# Designing a nanobody against acylphosphatase

The binder covers a surface of Selenomonadaceae acylphosphatase made of one helical face, neighboring loops and part of a strand. The binder is a nanobody of 115 residues, numbered sequentially along its chain, as is the target.

Target sequence: MSTVIRRYACAEGRVQGVGFRMFVRQQAVMRDITGWVKNMSDGTVTMELQGAADAVEAAFDAMRAGNMFIRVDHLTIEERALLDGERSFDVRY

Starting nanobody: QVQLVESGGGLVQAGGSLRLSCAASGFLFGYYIMAWYRQAPGKEREWVAAILSEDGRTKYADSVKGRFTISRDNAKNTVYLQMNSLKPEDTAVYYCYVQFLGKYWGQGTQVTVSA

Computed backbone of the complex, before any changes:
């Protein structure tokens, strides 16, 4: 149990065309994390995650671990100010 | 939560074929991976093939490419492994695996390939 935080992240690696955004959404929803995830034209995936600090870190750990299809080579993480009233985790296009 | 039951193992002559099935019970949705692993006597369990729920993309270990095909029937929540051109070195216990919210294993089914 920990305080509520918000983090921006940029994932590099085999992260587009492998179901990564749906994986991130699933990790977020199961942990009561709100925010968004989006493919970028440069091949990266960006996101913002807001929730309990231990939940947000667990979601990032799951991303770092990857799976047989997803490979995160680098995950750049930055702090962000909390947003009031955010209630969902959205896949943006 | 998720339970896996394999079937279809048995004894077959080299060059023959077998089809393994793995029925998943429980609640599977969204993003998950279904896979087959195998373990020969005295060896470590090794990955054989995988299929992604999201788009049906497959991957195979080099030792089975061109001979084995993984597929699934979404309506039955079942994954299959079609094994052709079997060799004695394919002899192993074959395990169904699902990576979902957790990691789930079946009980295993014995495949024995005789010369």
């Amino acid at each position: 149990m920990s305080t509520v935080i918000r983090r921006y992240a940029c994932a590099e690696g085999r992260v587009q065309g492998v179901g990564f955004r749906m994986f991130v959404r699933q990790q977020a929803v199961m942990r009561d994390i709100t925010g968004w995830v989006k493919n970028m034209s440069d091949g990266t995936v960006t996101m913002e995650l807001q929730g309990a600090a231990d939940a947000v870190e667990a979601a990032f750990d799951a991303m770092r671990a990857g799976n047989m299809f997803i490979r995160v080579d680098h995950l750049t993480i930055e702090e962000r100010a909390l947003l009031d009233g955010e209630r969902s985790f959205d896949v943006r296009y | 939560q998720v339970q896996l039951v394999e079937s279809g193992g048995g004894l077959v002559q080299a060059g023959g074929s077998l089809r393994l099935s793995c029925a998943a019970s429980g609640f599977l949705f969204g993003y998950y991976i279904m896979a087959w692993y195998r373990q020969a006597p005295g060896k470590e369990r090794e990955w054989v093939a995988a299929i992604l729920s999201e788009d049906g993309r497959t991957k195979y270990a080099d030792s089975v490419k061109g001979r084995f095909t993984i597929s699934r029937d979404n309506a039955k929540n079942t994954v299959y492994l079609q094994m052709n051109s079997l060799k004695p070195e394919d002899t192993a216990v074959y395990y169904c695996y699902v990576q979902f919210l957790g990691k789930y294993w079946g009980q295993g089914t014995q495949v024995t390939v005789s010369a």

All structures here are computed, so every effect on binding is a prediction, not a measurement. Each mutant makes one replacement in the incumbent, the best nanobody so far, and is compared with it.

## Mutant 1

What does A50S, in CDR2, do to the starting design?

Prediction: The effect is negative. A50 rests against the target's M68 and F69, whereas the serine mutant cannot be placed reliably. A hydroxyl may be hard to accommodate beside these nonpolar side chains. Alanine stays.

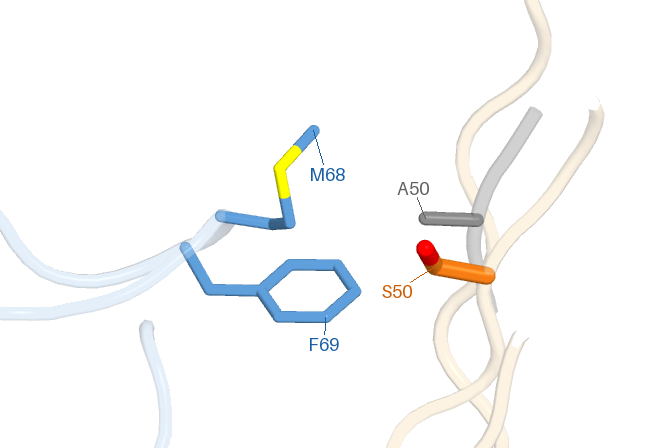
A50S beside target M68 and F69, with the old side chain gray, the new one orange and target residues blue. Dashes in these pictures mark polar contacts in a single prediction; a bond that most other predictions lack is treated as absent in the text.

## Mutant 2

How does F100W, in CDR3, fare?

Prediction: It is about neutral. Phenylalanine only grazes the target's Q26, and tryptophan forms a hydrogen bond with it, yet the bond brings no clear advantage. The incumbent stands.

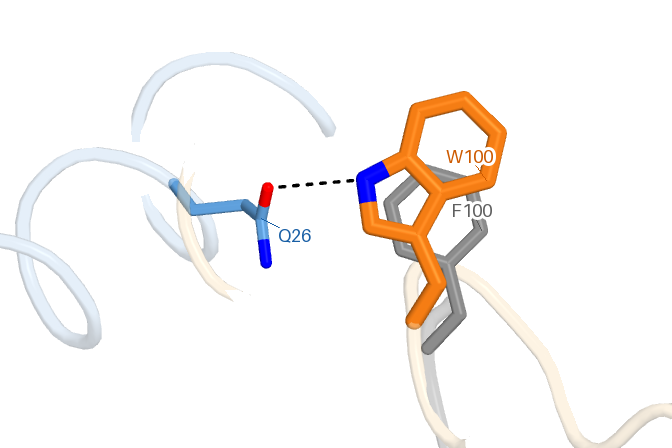
F100W beside target Q26.

## Mutant 3

What follows from Y97K, at the base of CDR3?

Prediction: A negative effect. Y97 has only marginal contact with the target's M68, and the mutant's binding position is uncertain. So light a contact explains little, though the ring may support the nanobody's own structure. Tyrosine stays.

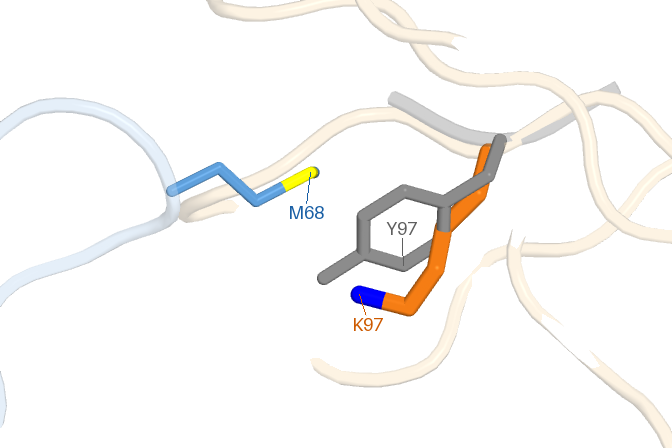
Y97K, laid onto the earlier design's pose, near target M68.

## Mutant 4

What happens with F29S, in CDR1?

Prediction: Essentially no change. A glancing contact with the target's Q26 becomes a backbone hydrogen bond, suggesting that the ring contributes little to the interface. The replacement is not kept.

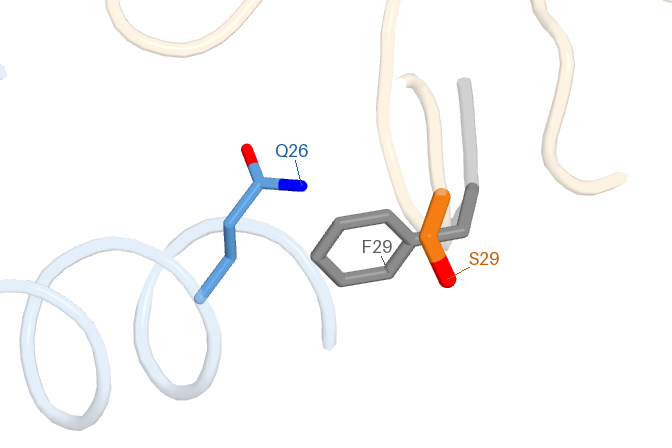
F29S near target Q26.

## Mutant 5

How does Y31F, in CDR1, compare?

Prediction: Its effect is negative. Y31 lies against the target's G19, F23, N67 and I70, hydrogen bonding to N67 and, through the backbone, to Q26. Phenylalanine lacks only the hydroxyl, but gives no dependable model of the complex. That group probably helps anchor the ring, and Y31 remains.

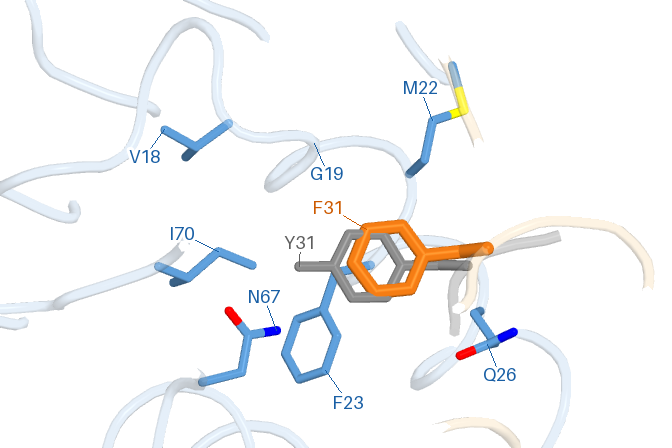
Y31F among target V18, G19, M22, F23, Q26, N67 and I70.

## Mutant 6

What does R57L do in CDR2?

Prediction: The effect is positive, and this mutant becomes the incumbent. Arginine contacts the target's F69 and hydrogen bonds to the G17 backbone, but brings its positive charge near R14. Leucine gives up that bond, retains F69 and adds V18. Less repulsion and more nonpolar packing plausibly outweigh the loss.

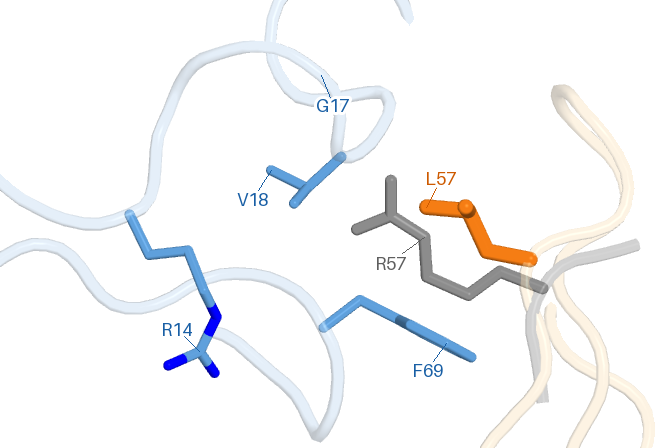
R57L with target R14, G17, V18 and F69.

## Mutant 7

With L57 in place, what comes of I51V in CDR2?

Prediction: A strongly negative effect. I51 merely brushes the target's F69, yet removing one methyl group leaves no convincing binding pose. The contacts do not explain this, although isoleucine may brace CDR2 from within. It is retained.

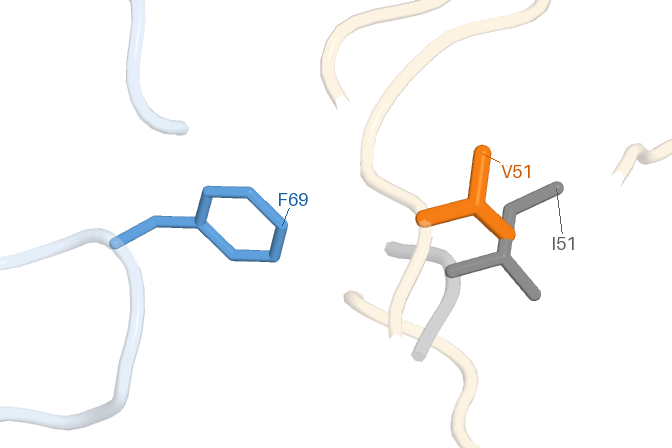
I51V near target F69.

## Mutant 8

How does Y31F fare alongside L57?

Prediction: Negative again. The ring still meets the target's G19, M22, F23 and I70, and the backbone bond to Q26 survives. However, the N67 hydrogen bond and the packing against Q26 disappear. A new contact between binder L52 and target V18 does not compensate. The hydroxyl appears to matter, so tyrosine stays.

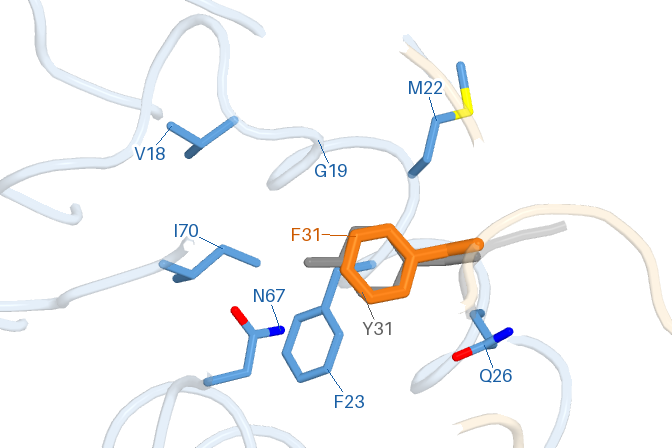
Y31F in the L57 design, with target V18, G19, M22, F23, Q26, N67 and I70.

## Mutant 9

What is the effect of G30Q, in CDR1?

Prediction: It is strongly negative. G30 sits just within reach of the target's Q26, and the glutamine mutant cannot be positioned with confidence. The loop may need glycine's small size or backbone freedom, and the incumbent keeps it.

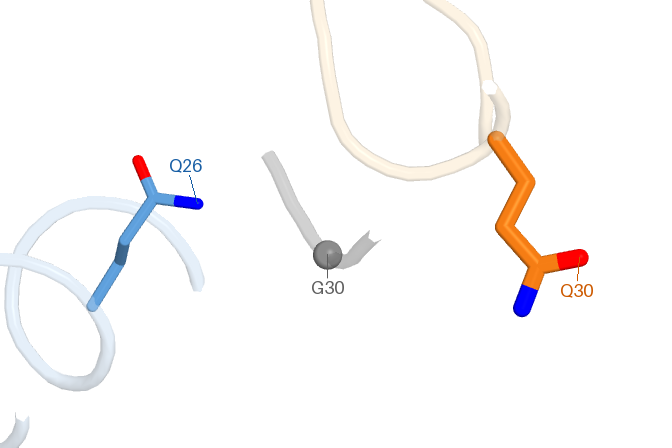
G30Q, laid onto the earlier design's pose, near target Q26.

## Mutant 10

What does A50M do in CDR2?

Prediction: The effect is large and negative. Alanine fits against the target's M68 and F69, but methionine yields no reliable pose. Though nonpolar, it is probably too long for the space. A50 remains.

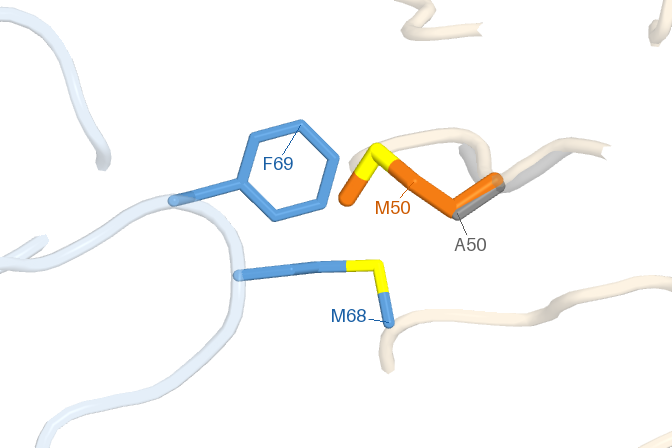
A50M, laid onto the earlier design's pose, beside target M68 and F69.

## Mutant 11

How does F100W compare now that L57 is present?

Prediction: This time the effect is positive, and W100 joins the incumbent. Both rings only skim the target's Q26, without the hydrogen bond of mutant 2, so the contacts leave the gain unexplained. A replacement's value can evidently depend on the rest of the design.

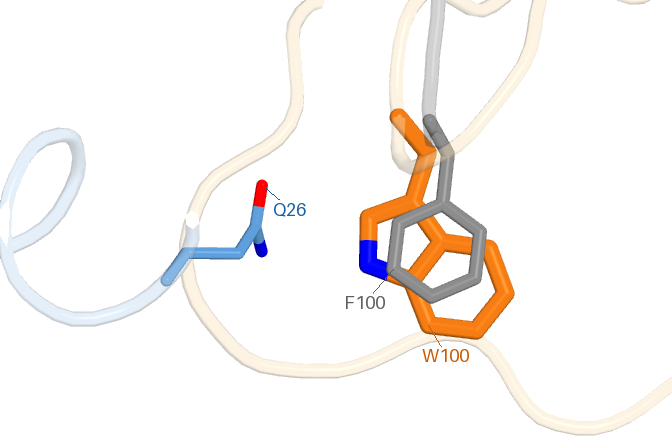
F100W in the L57 design, beside target Q26.

## Mutant 12

What happens with Y31T, in CDR1?

Prediction: A strongly negative effect results. Threonine keeps the contact with target M22 and the backbone bond to Q26, but loses G19, F23, I70 and the hydrogen bond to N67. Its hydroxyl presumably sits on too short a side chain to stand in for tyrosine's. Y31 stays.

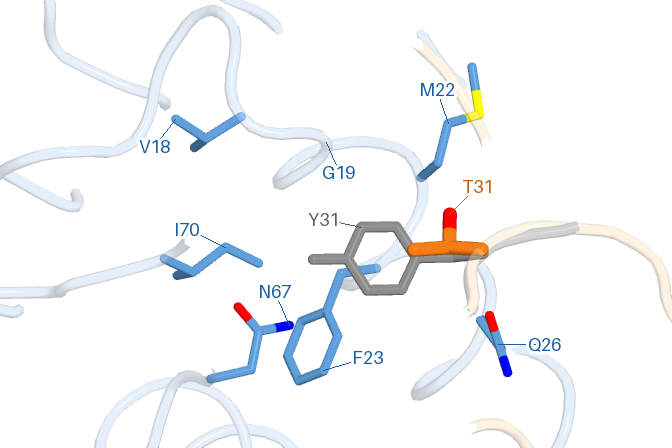
Y31T among target V18, G19, M22, F23, Q26, N67 and I70.

## Mutant 13

What comes of Q99E, in CDR3?

Prediction: Roughly neutral. Glutamine grazes the target's N67, and glutamate grazes both G66 and N67. The added charge seems to find no useful partner, and it is not adopted.

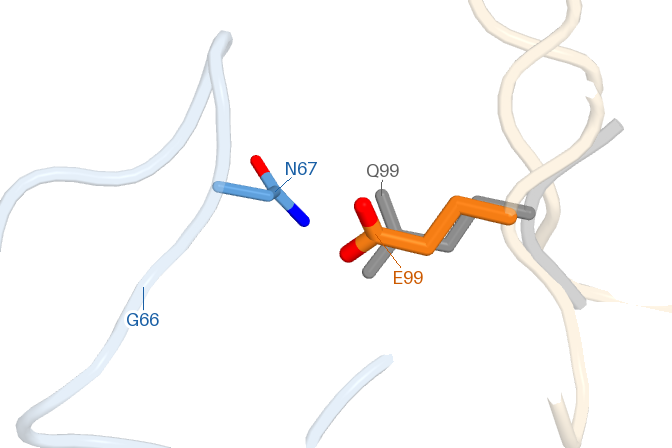
Q99E near target G66 and N67.

## Mutant 14

How does E54V, in CDR2, fare?

Prediction: Its effect is positive, making this the new incumbent. Both side chains lie against the target's M22. The contact is the same, but valine probably suits a methionine neighbor better than a carboxylate, which is costly to shield from water.

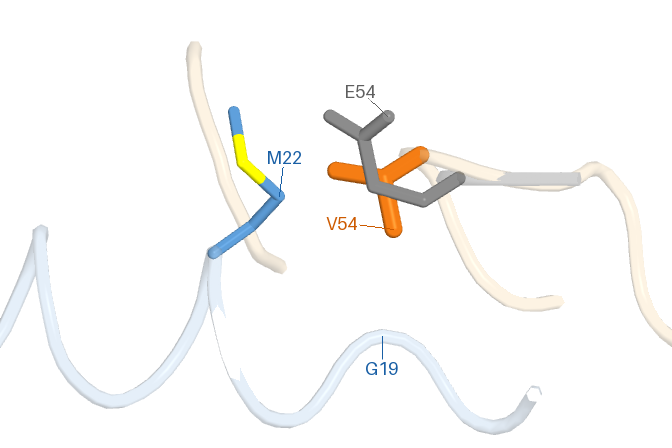
E54V with target G19 and M22.

## Mutant 15

What does Q99E do with V54 present?

Prediction: The effect is once more about neutral. Either residue makes only slight contact with the target's N67, consistent with a peripheral position. Q99 stays.

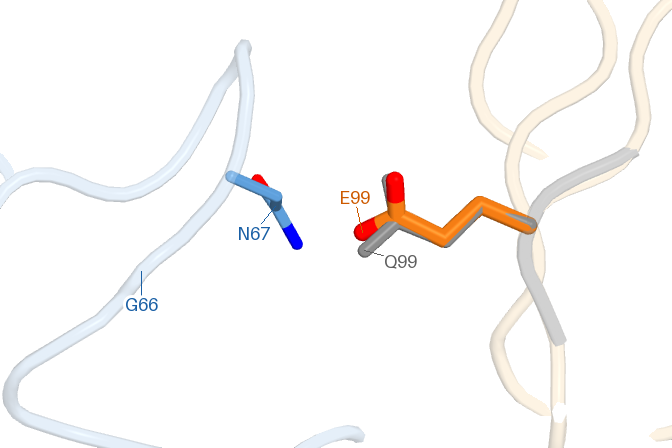
Q99E in the V54 design, near target G66 and N67.

## Mutant 16

What follows from G30A, in CDR1?

Prediction: The effect is negative. Alanine, like glycine, hardly reaches the target's Q26, so the contacts offer no explanation. Together with G30Q, this suggests that even a small side chain disturbs the loop. Glycine is kept.

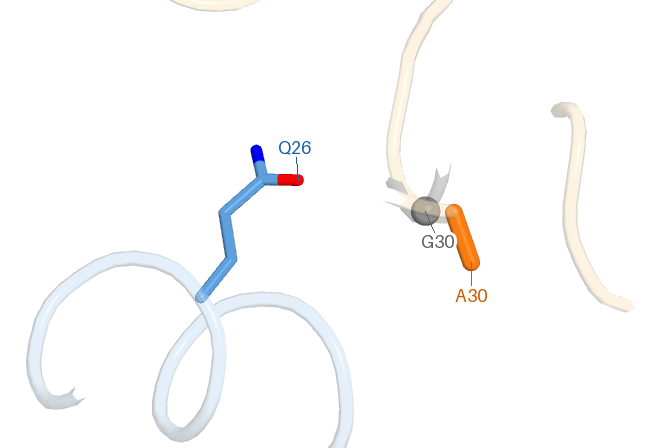
G30A near target Q26.

## Mutant 17

How does A50I, in CDR2, compare?

Prediction: Strongly negative. Isoleucine still meets the target's M68 and F69, but binder I33 loses M68 and binder V54 loses M22. The branched side chain appears to wedge neighboring contacts apart. Alanine stays.

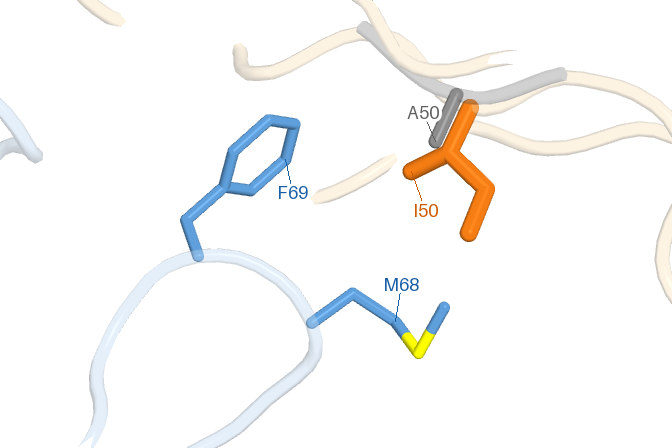
A50I beside target M68 and F69.

## Mutant 18

What does Y31I do in CDR1?

Prediction: It has a large negative effect. Isoleucine lies against the target's G19, M22, F23 and Q26 and preserves the backbone bond to Q26. It loses I70 and the N67 hydrogen bond, while binder V54 loses M22. Nonpolar bulk seems no substitute for tyrosine's reach and hydroxyl. The incumbent stands.

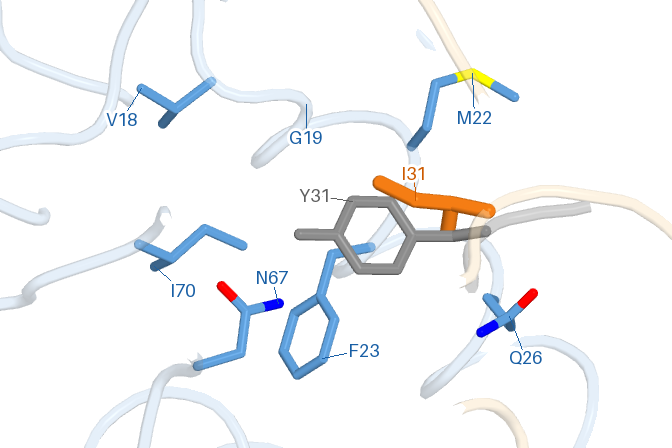
Y31I among target V18, G19, M22, F23, Q26, N67 and I70.

## What the target asks of a binder

The best design carries E54V/R57L/F100W. Together these have a large positive predicted effect relative to the start, though the modeled interface is only moderately confident.

Final nanobody: QVQLVESGGGLVQAGGSLRLSCAASGFLFGYYIMAWYRQAPGKEREWVAAILSVDGLTKYADSVKGRFTISRDNAKNTVYLQMNSLKPEDTAVYYCYVQWLGKYWGQGTQVTVSA

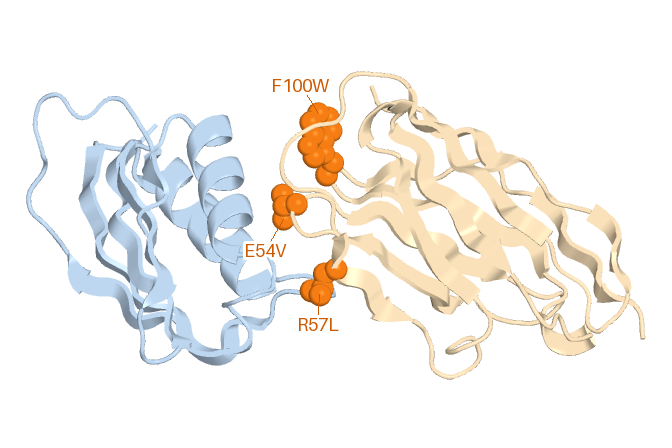
The final complex, with the target pale blue, the binder pale orange and side chains that differ from the start as orange spheres.

The predictions favor tyrosine at binder position 31, its ring against the target's G19, M22, F23 and I70 and its side chain hydrogen bonded to N67. Phenylalanine, threonine and isoleucine all lose ground there.

The target's M68 and F69 form the other main anchor, surrounded by binder I33, W47, A50, L52, L57 and K59. Position 50 favors alanine, apparently because it is both small and nonpolar. K59 hydrogen bonds to the M68 backbone, although its charge lies near target R14.

Around these anchors, the predictions favor nonpolar side chains: valine at 54 against target M22, and leucine at 57 against V18 and F69. Binder L101, which was never varied, covers target M30. Tryptophan is preferred at 100 once L57 is present, while the replacements tried at 29 and 99 make little difference.

The models argue against charged residues like the original E54 and R57, extra bulk or polarity at 50, and any side chain at 30. They also favor keeping I51 and Y97, since a residue with little target contact is not necessarily free to change.